Scientist: The target is a DUF952 domain-containing protein from Litorimonas, or possibly one domain of it: MSEIKIAYKILTQAEWGEFIQEMEFEGTELDFEDGFIHMSAEDQVQETLHTHFTGGGTLVIVKLSLERPELDIKWEESRNGEKFPHAYSKLTMDDVLSYRKLLPDRNGRYVFEVN

The starting minibinder is: DEGLSPEERAFKIAGKKLLKALYIRLSYEQQEFPGEEYDHSSKVIDEVWDRFIAWASEKGYTLEDLVNNFNKIATPFLNIVIKERLEEIRRRRQ

Structure prediction before any mutation:
């Protein structure tokens, strides 16, 4: 049985703007330092926002299809031994399913709604 | 599609990718509603593509026109689509 593969990338507005302009995405500064593009599964997005983005500004949450065979996706252990989707290839606009702009609350926290 | 030449089929494949990228760019530049999910899945792009081709045909654009001037021709059409979508969102939020 085959299911749609979905992941999310959390970007600053500047990073999303560059992705739009180039039509391809090779990674954030952190992604380059680590050697792969960090992404989150749907149920990992909220904790990733809390842990790594609290106190930031407006973000763009990009929903991505992982179905393209040229994507080199590995599910690897990261925080607390949990596996996260890592892309060892660039992303393209064809991979984008949707985006939404996410504003922080007055405490710098974000709420990601799945439904 | 049995009715398309090889050139027309190649244009359709490449053109949908260009349309998607341009639509996302224009939509993001004009978006008014933080938190709203802007869907650009293949189903949505296929629907917008069919509308674009019908609109371009009505305007009298040839395949050569579209190949040579894609973004220039598609932009006013996509602005119409974006305006419709923003009005639909606005109505839902009332």
């Amino acid at each position: 049985m085959s299911e749609i593969k979905i992941a999310y990338k959390i970007l600053t507005q500047a990073e999303w703007g560059e992705f739009i302009q180039e039509m391809e995405f090779e990674g954030t500064e952190l992604d380059f330092e680590d050697g792969f593009i960090h992404m989150s599964a749907e149920d990992q997005v909220q904790e990733t926002l809390h842990t790594h983005f609290t106190g930031g500004g407006t973000l763009v949450i990009v929903k991505l299809s992982l179905e393209r065979p040229e994507l080199d996706i590995k599910w690897e252990e990261s925080r607390n031994g949990e596996k996260f989707p890592h892309a060892y290839s660039k992303l393209t606009m064809d991979d984008v399913l949707s985006y939404r702009k996410l504003l922080p609350d007055r405490n710098g926290r974000y709420v990601f709604e799945v439904n | 599609d049995e009715g398309l030449s090889p050139e027309e089929r190649a244009f359709k494949i490449a053109g949908k990718k260009l349309l998607k990228a341009l639509y996302i760019r224009l939509s993001y530049e004009q978006q008014e509603f933080p938190g709203e999910e802007y869907d650009h899945s293949s189903k949505v792009i296929d629907e917008v593509w069919d509308r674009f081709i019908a609109w371009a045909s009505e305007k009298g654009y040839t395949l050569e026109d579209l190949v040579n001037n894609f973004n220039k021709i598609a932009t006013p059409f996509l602005n119409i689509v974006i305006k419709e979508r923003l009005e639909e969102i606005r109505r839902r939020r009332q």

Colleague: However plausible they look, the structures and binding effects here are all computed, not measured.

Scientist: Is the binder's I24A/E37W mutant worse at binding than the starting design?

Colleague: Yes, it is predicted to be far worse. In the binder's first helix, I24 rests against target W16, I20 and M93, while alanine reaches only I20. In the binder's loop, tryptophan spreads over more of the target but gives up E37's salt bridge to target R100 and hydrogen bond to S98. Either loss could be responsible.

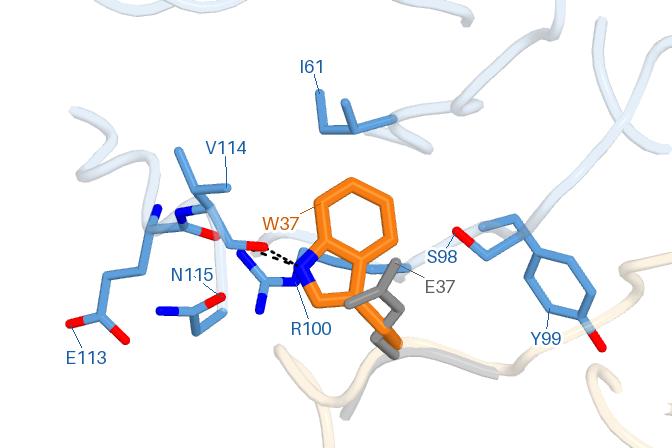
E37W beside target S98, Y99 and R100, with the old side chain gray, the new one orange and target residues blue. Only one of the repeated predictions is pictured each time, with dashes for its possible hydrogen bonds; only those that persist from model to model count as bonds in the text.

Scientist: Could I24H/H40S weaken the interaction?

Colleague: Yes, it likely weakens it greatly. Histidine puts a polar ring into a hydrophobic patch and loses target W16. Serine at loop position 40 keeps the backbone hydrogen bond to target L97 but no longer leans on Y99. Both reduce packing, and their effects can't be separated.

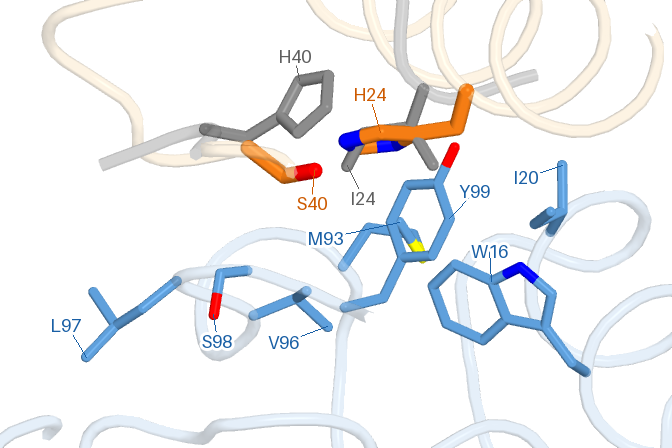
I24H/H40S with target W16, I20, M93, L97 and Y99.

Scientist: Does R25H improve binding, or is it a liability?

Colleague: It's a predicted liability. Both residues touch target I20 from the first helix, so the contacts don't explain the drop.

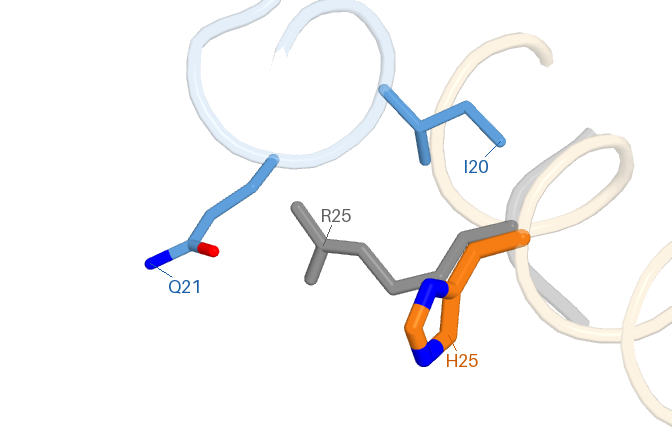
R25H beside target I20 and Q21.

Scientist: Does I24Y/S27G/Y38R bind worse than the starting design?

Colleague: Far worse in the prediction, with no reliable placement on the target. Binder S27 normally hydrogen-bonds to target Y99, and Y38 lies against that same residue while pairing with its backbone. Both are altered, and tyrosine may also crowd the patch that I24 fills.

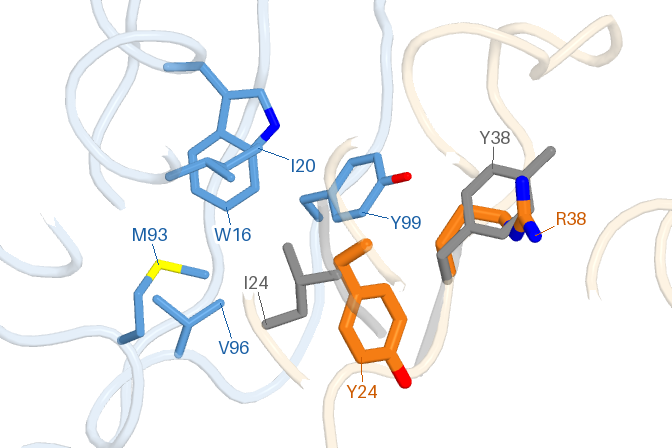
I24Y and Y38R with target W16, I20, M93 and Y99.

Scientist: Could R25E/E36S/E37R weaken the interaction?

Colleague: Yes, a severe weakening is expected, and the bound arrangement is uncertain. Binder E36 only grazes the target, but E37R puts a positive charge where glutamate paired with target R100. Repulsion is plausible, though R25E also reverses a charge, next to target I20.

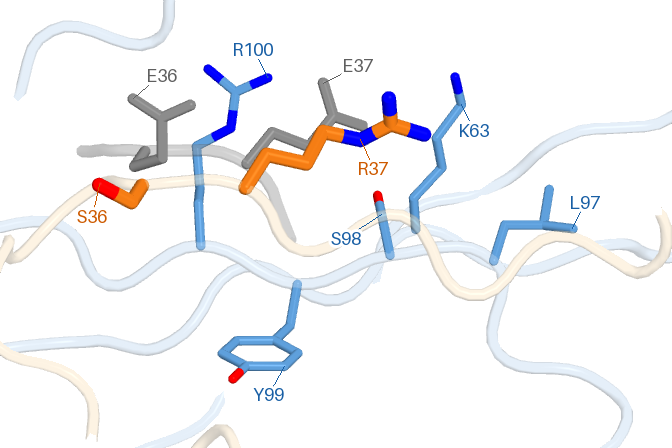
E37R and E36S, laid onto the earlier design's pose, near target S98, Y99 and R100.

Scientist: Is K20V/D39I an improvement or a liability?

Colleague: A major predicted liability, without a dependable binding mode. From the first helix, K20 hydrogen-bonds to the backbone of target M93, D94 and V96, which valine's side chain cannot do. Loop residue D39 hardly meets the target, but its replacement may contribute too.

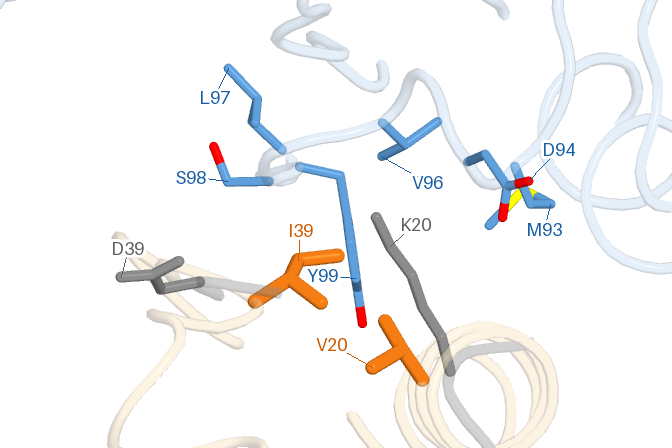
K20V/D39I with target M93, D94, V96, L97 and S98.

Scientist: Is the H40Q mutant worse at binding?

Colleague: No, it's predicted to be better, and it becomes the current lead. Like histidine, glutamine pairs with the backbone of target L97 and rests against Y99. The contacts don't reveal why it gains.

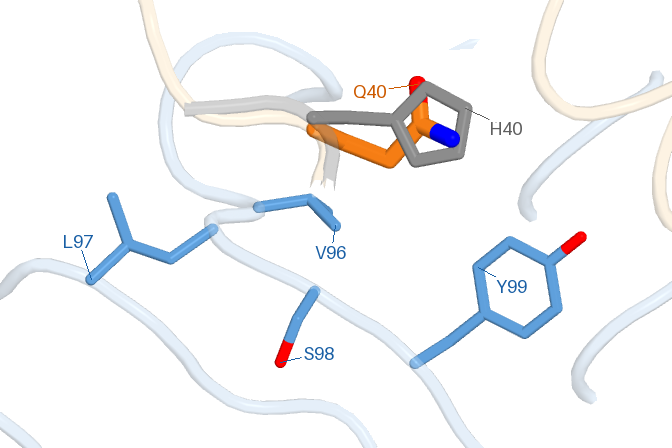
H40Q beside target L97, S98 and Y99.

Scientist: Could adding Y28M/P34M/E37S weaken the interaction?

Colleague: Yes, likely by a lot, and no convincing complex emerges. Y28, in the first helix, hydrogen-bonds to target Q13 and nestles among W16, V60, Y99 and K101. Methionine has neither its ring nor its hydroxyl. The loop also loses P34, which sits against target L103, and E37's salt bridge.

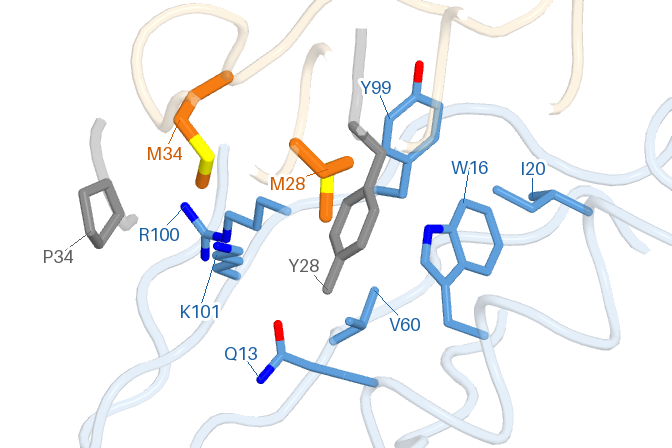
Y28M and P34M with target Q13, W16, V60, Y99 and K101.

Scientist: Does D39Y help or hurt?

Colleague: It's predicted to hurt badly, leaving the binder with no trustworthy position. D39 only skims target L97 and S98, so lost contacts explain little. It lies between binder residues that pair with the target's backbone, and a bulky ring may disturb that stretch.

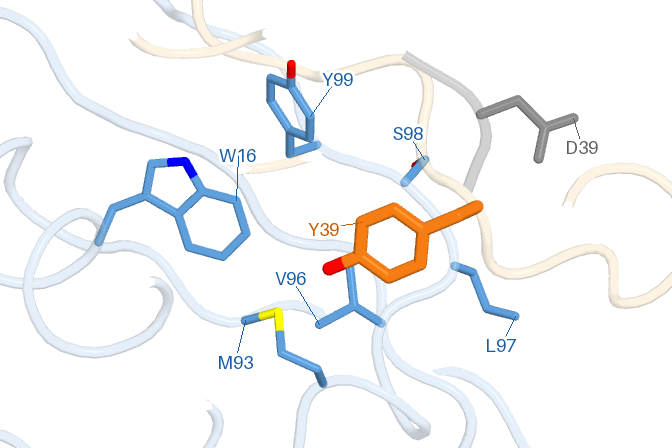
D39Y, laid onto the earlier design's pose, near target L97, S98 and Y99.

Scientist: Is A21F/R25Y worse at binding than the current lead?

Colleague: Yes, much worse by prediction. In the first helix, phenylalanine keeps alanine's contact with target M23 and adds I20, which tyrosine at 25 also touches. The rings may crowd each other there, but the contacts show no clear cause.

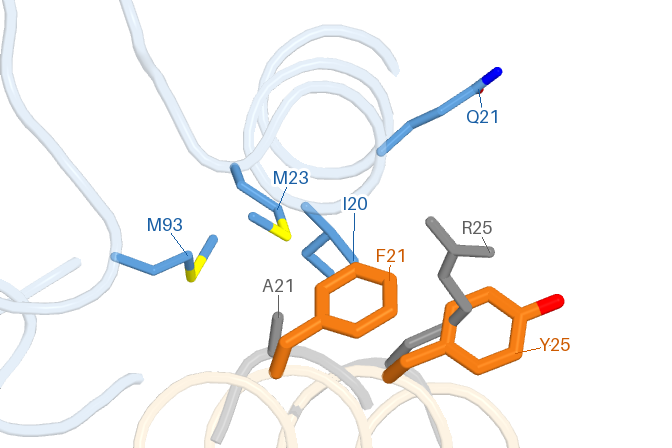
A21F/R25Y with target I20, Q21, M23 and M93.

Scientist: Could E37K/D39P weaken the interaction?

Colleague: Yes, it should weaken it sharply, and the modelled placement is unreliable. Lysine replaces the acidic partner of target R100 with a like charge, while proline may distort the loop beside target L97 and S98.

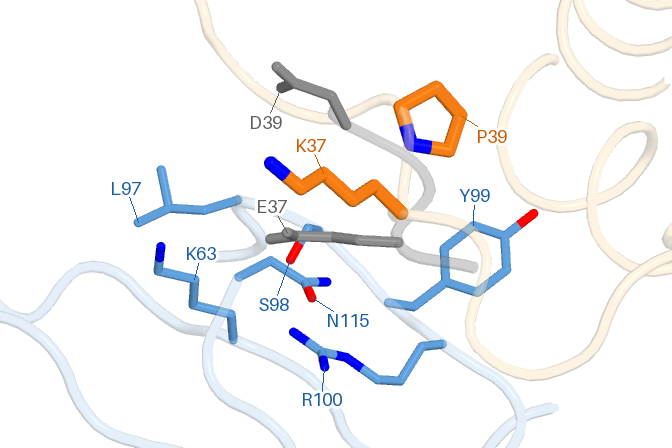
E37K/D39P, laid onto the earlier design's pose, near target L97, S98 and R100.

Scientist: Does Y28R/D39W/Q40V improve binding, or is it a liability?

Colleague: It's a large predicted liability, with no well-defined complex. Arginine removes the ring at 28 and brings positive charge near target K101. Tryptophan adds bulk at 39, where tyrosine alone is poorly tolerated, and valine shortens the side chain facing target Y99. None can be singled out.

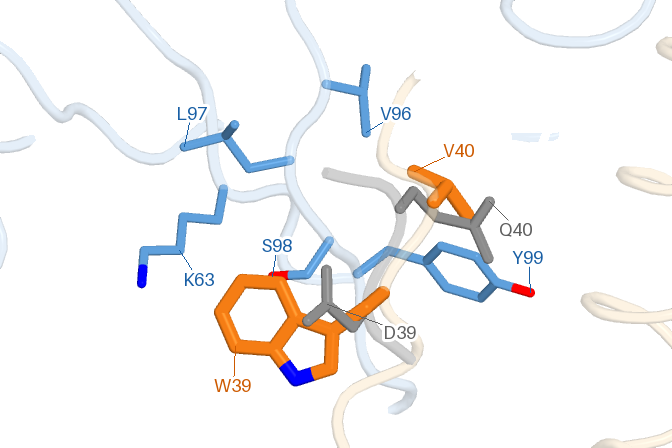
D39W and Q40V with target K63, L97, S98 and Y99.

Scientist: Does R25K/Q31E bind worse than the current lead?

Colleague: No, it's expected to bind better, so both replacements are kept. Lysine preserves the positive charge and the contact with target I20. At loop position 31, glutamine already touches target K101, and glutamate adds a salt bridge to it. That may account for the gain, though neither replacement appears alone.

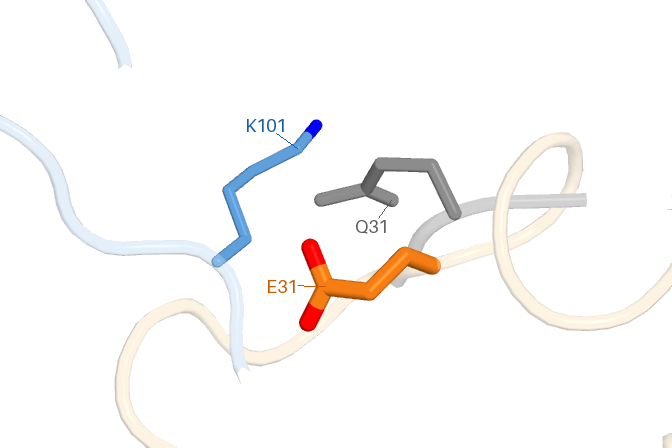
Q31E beside target K101.

Scientist: Could Y28K/P34W weaken the interaction?

Colleague: Yes, a steep loss is likely, and the binder finds no credible position. Lysine cannot reproduce tyrosine's broad ring contact around target W16 and Y99. Tryptophan replaces a compact proline by target L103, perhaps loosening the loop as well.

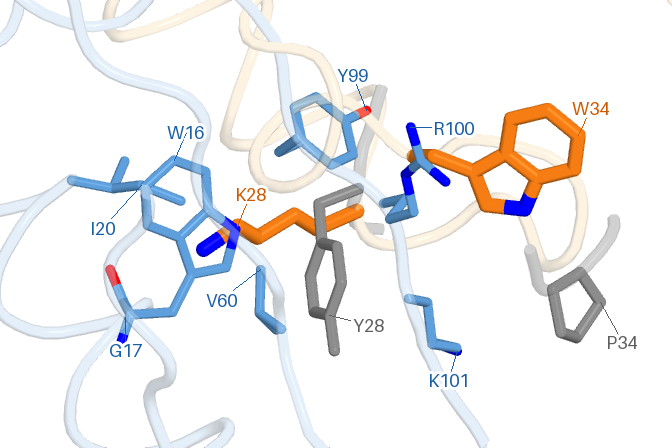
Y28K/P34W, laid onto the earlier design's pose, with target W16, V60, Y99 and K101.

Scientist: Is A21W/Q40F/I82A a gain or a liability?

Colleague: A predicted gain, and all three join the current lead. W21 keeps contact with target M23, reaches M93 and hydrogen-bonds to the backbone of I20, which phenylalanine's ring cannot do. F40 retains the backbone pairing with target L97 and lies against Y99. Position 82, in the third helix, makes no lasting target contact. Binder K17 loses its salt bridge to target D94, while binder K20 shifts from target M93 toward D94. The new rings plausibly help, but the credit belongs to the set.

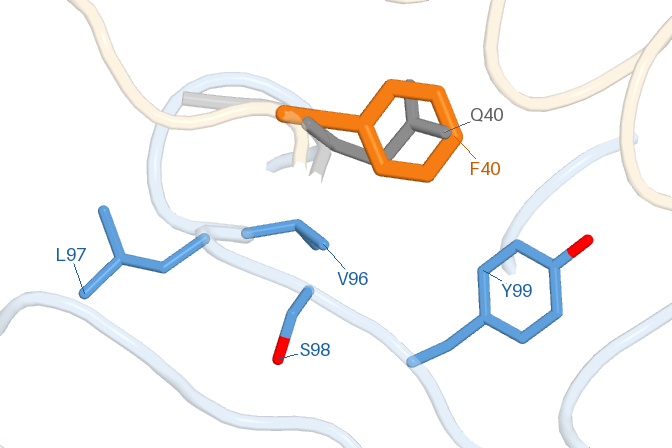
Q40F beside target L97, S98 and Y99.

Scientist: Is the D39N mutant worse at binding?

Colleague: No, the predictions are comparable, and the current lead stays. Asparagine brushes target L97 and S98 just as aspartate does. This suggests that size and shape matter more here than charge.

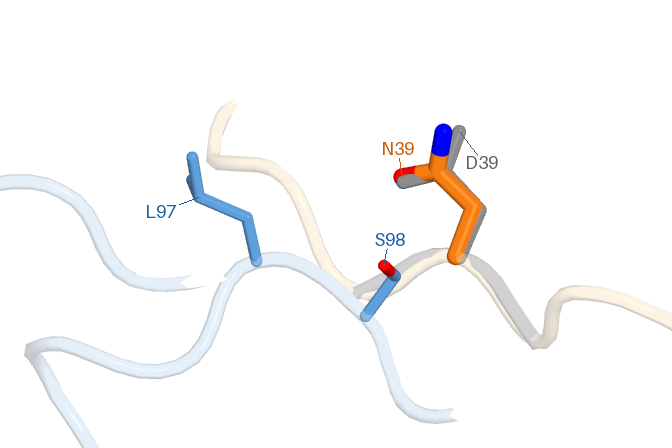
D39N near target L97 and S98.

Scientist: Could E31Q/E36N/Y38M weaken the interaction?

Colleague: Yes, it likely does. Methionine loses Y38's backbone pairing and close contact with target Y99, and neighbouring binder E37 loses its hydrogen bond to target S98. E31 and E36 are only marginal contacts in the current lead, so a loosened loop around 38 is a reasonable but unproven explanation.

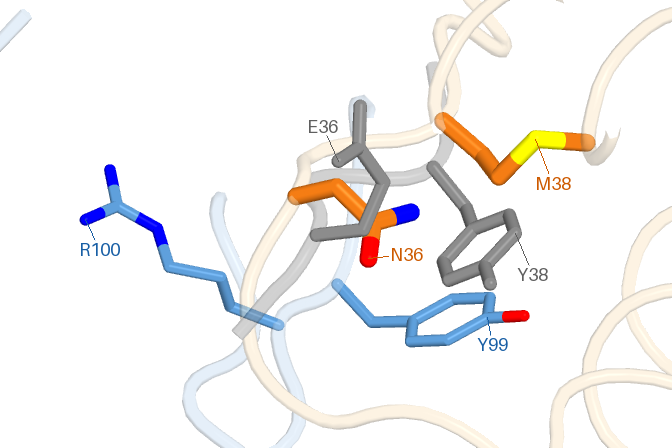
Y38M and E36N with target Y99 and R100.

Scientist: Does E31R/Y38F/F40Y improve binding, or is it a liability?

Colleague: It's a predicted liability. Both aromatic replacements keep their backbone pairing and their contact with target Y99, though binder S27 loses its hydrogen bond to that residue. Arginine at 31 makes no persistent contact and may be repelled by target K101. The cause remains open.

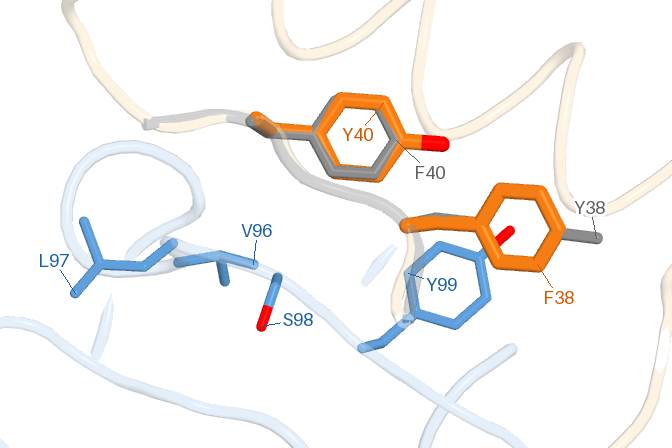
Y38F and F40Y with target L97, S98 and Y99.

Scientist: Is E37F worse at binding than the current lead?

Colleague: Yes, it's predicted to be worse. Phenylalanine touches target S98, Y99, R100 and F112, but forms neither the salt bridge to R100 nor the hydrogen bond to S98. As a lone replacement, it suggests that those polar bonds outweigh broader contact.

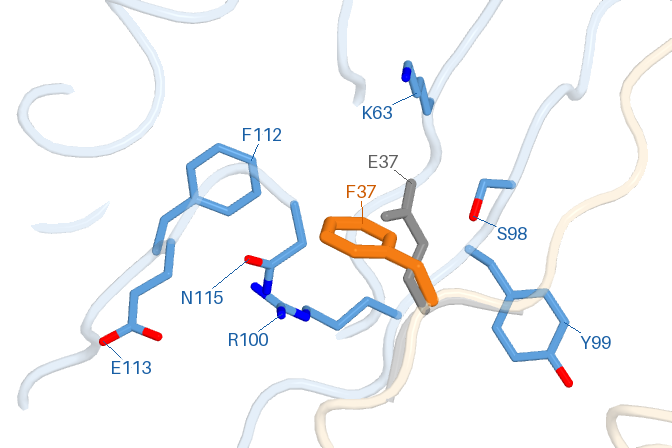
E37F with target S98, Y99, R100 and F112.

Scientist: Which design comes out best overall?

Colleague: The one carrying A21W/R25K/Q31E/H40F/I82A, with a confidently modelled interface and far better predicted binding than the start: DEGLSPEERAFKIAGKKLLKWLYIKLSYEQEEFPGEEYDFSSKVIDEVWDRFIAWASEKGYTLEDLVNNFNKIATPFLNIVAKERLEEIRRRRQ

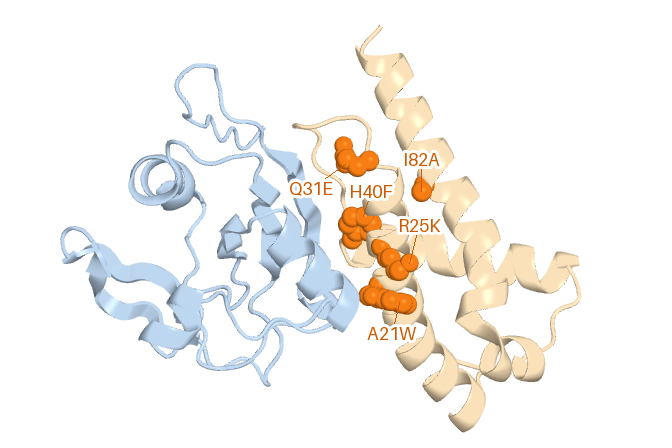
The final complex, with the target pale blue, the binder pale orange and side chains that differ from the start as orange spheres.

Scientist: What does this target want from a binder?

Colleague: The predictions favor a helix covering the hydrophobic patch of target W16, I20 and M93. On the binder, that means isoleucine at 24 and tyrosine at 28, whose hydroxyl can bond to target Q13. Lysine at 20 reaches the backbone of target D94 and V96. Tryptophan at 21 and lysine at 25 also fit, although their support comes from combined replacements.

They also favor a loop paired with the target's backbone from L97 to K101, through binder G35, Y38, F40 and S41, with the rings at 38 and 40 against target Y99. Glutamine suits 40 too. Position 37 should stay glutamate for target R100 and S98, and 39 should stay small and polar, as aspartate or asparagine. Glutamate at 31 is reasonable, though its salt bridge to target K101 does not persist.

The things to avoid are aromatic or positive residues at 37, bulk at 39, histidine at 25 and, on evidence from combined replacements, giving up K20, I24 or Y28.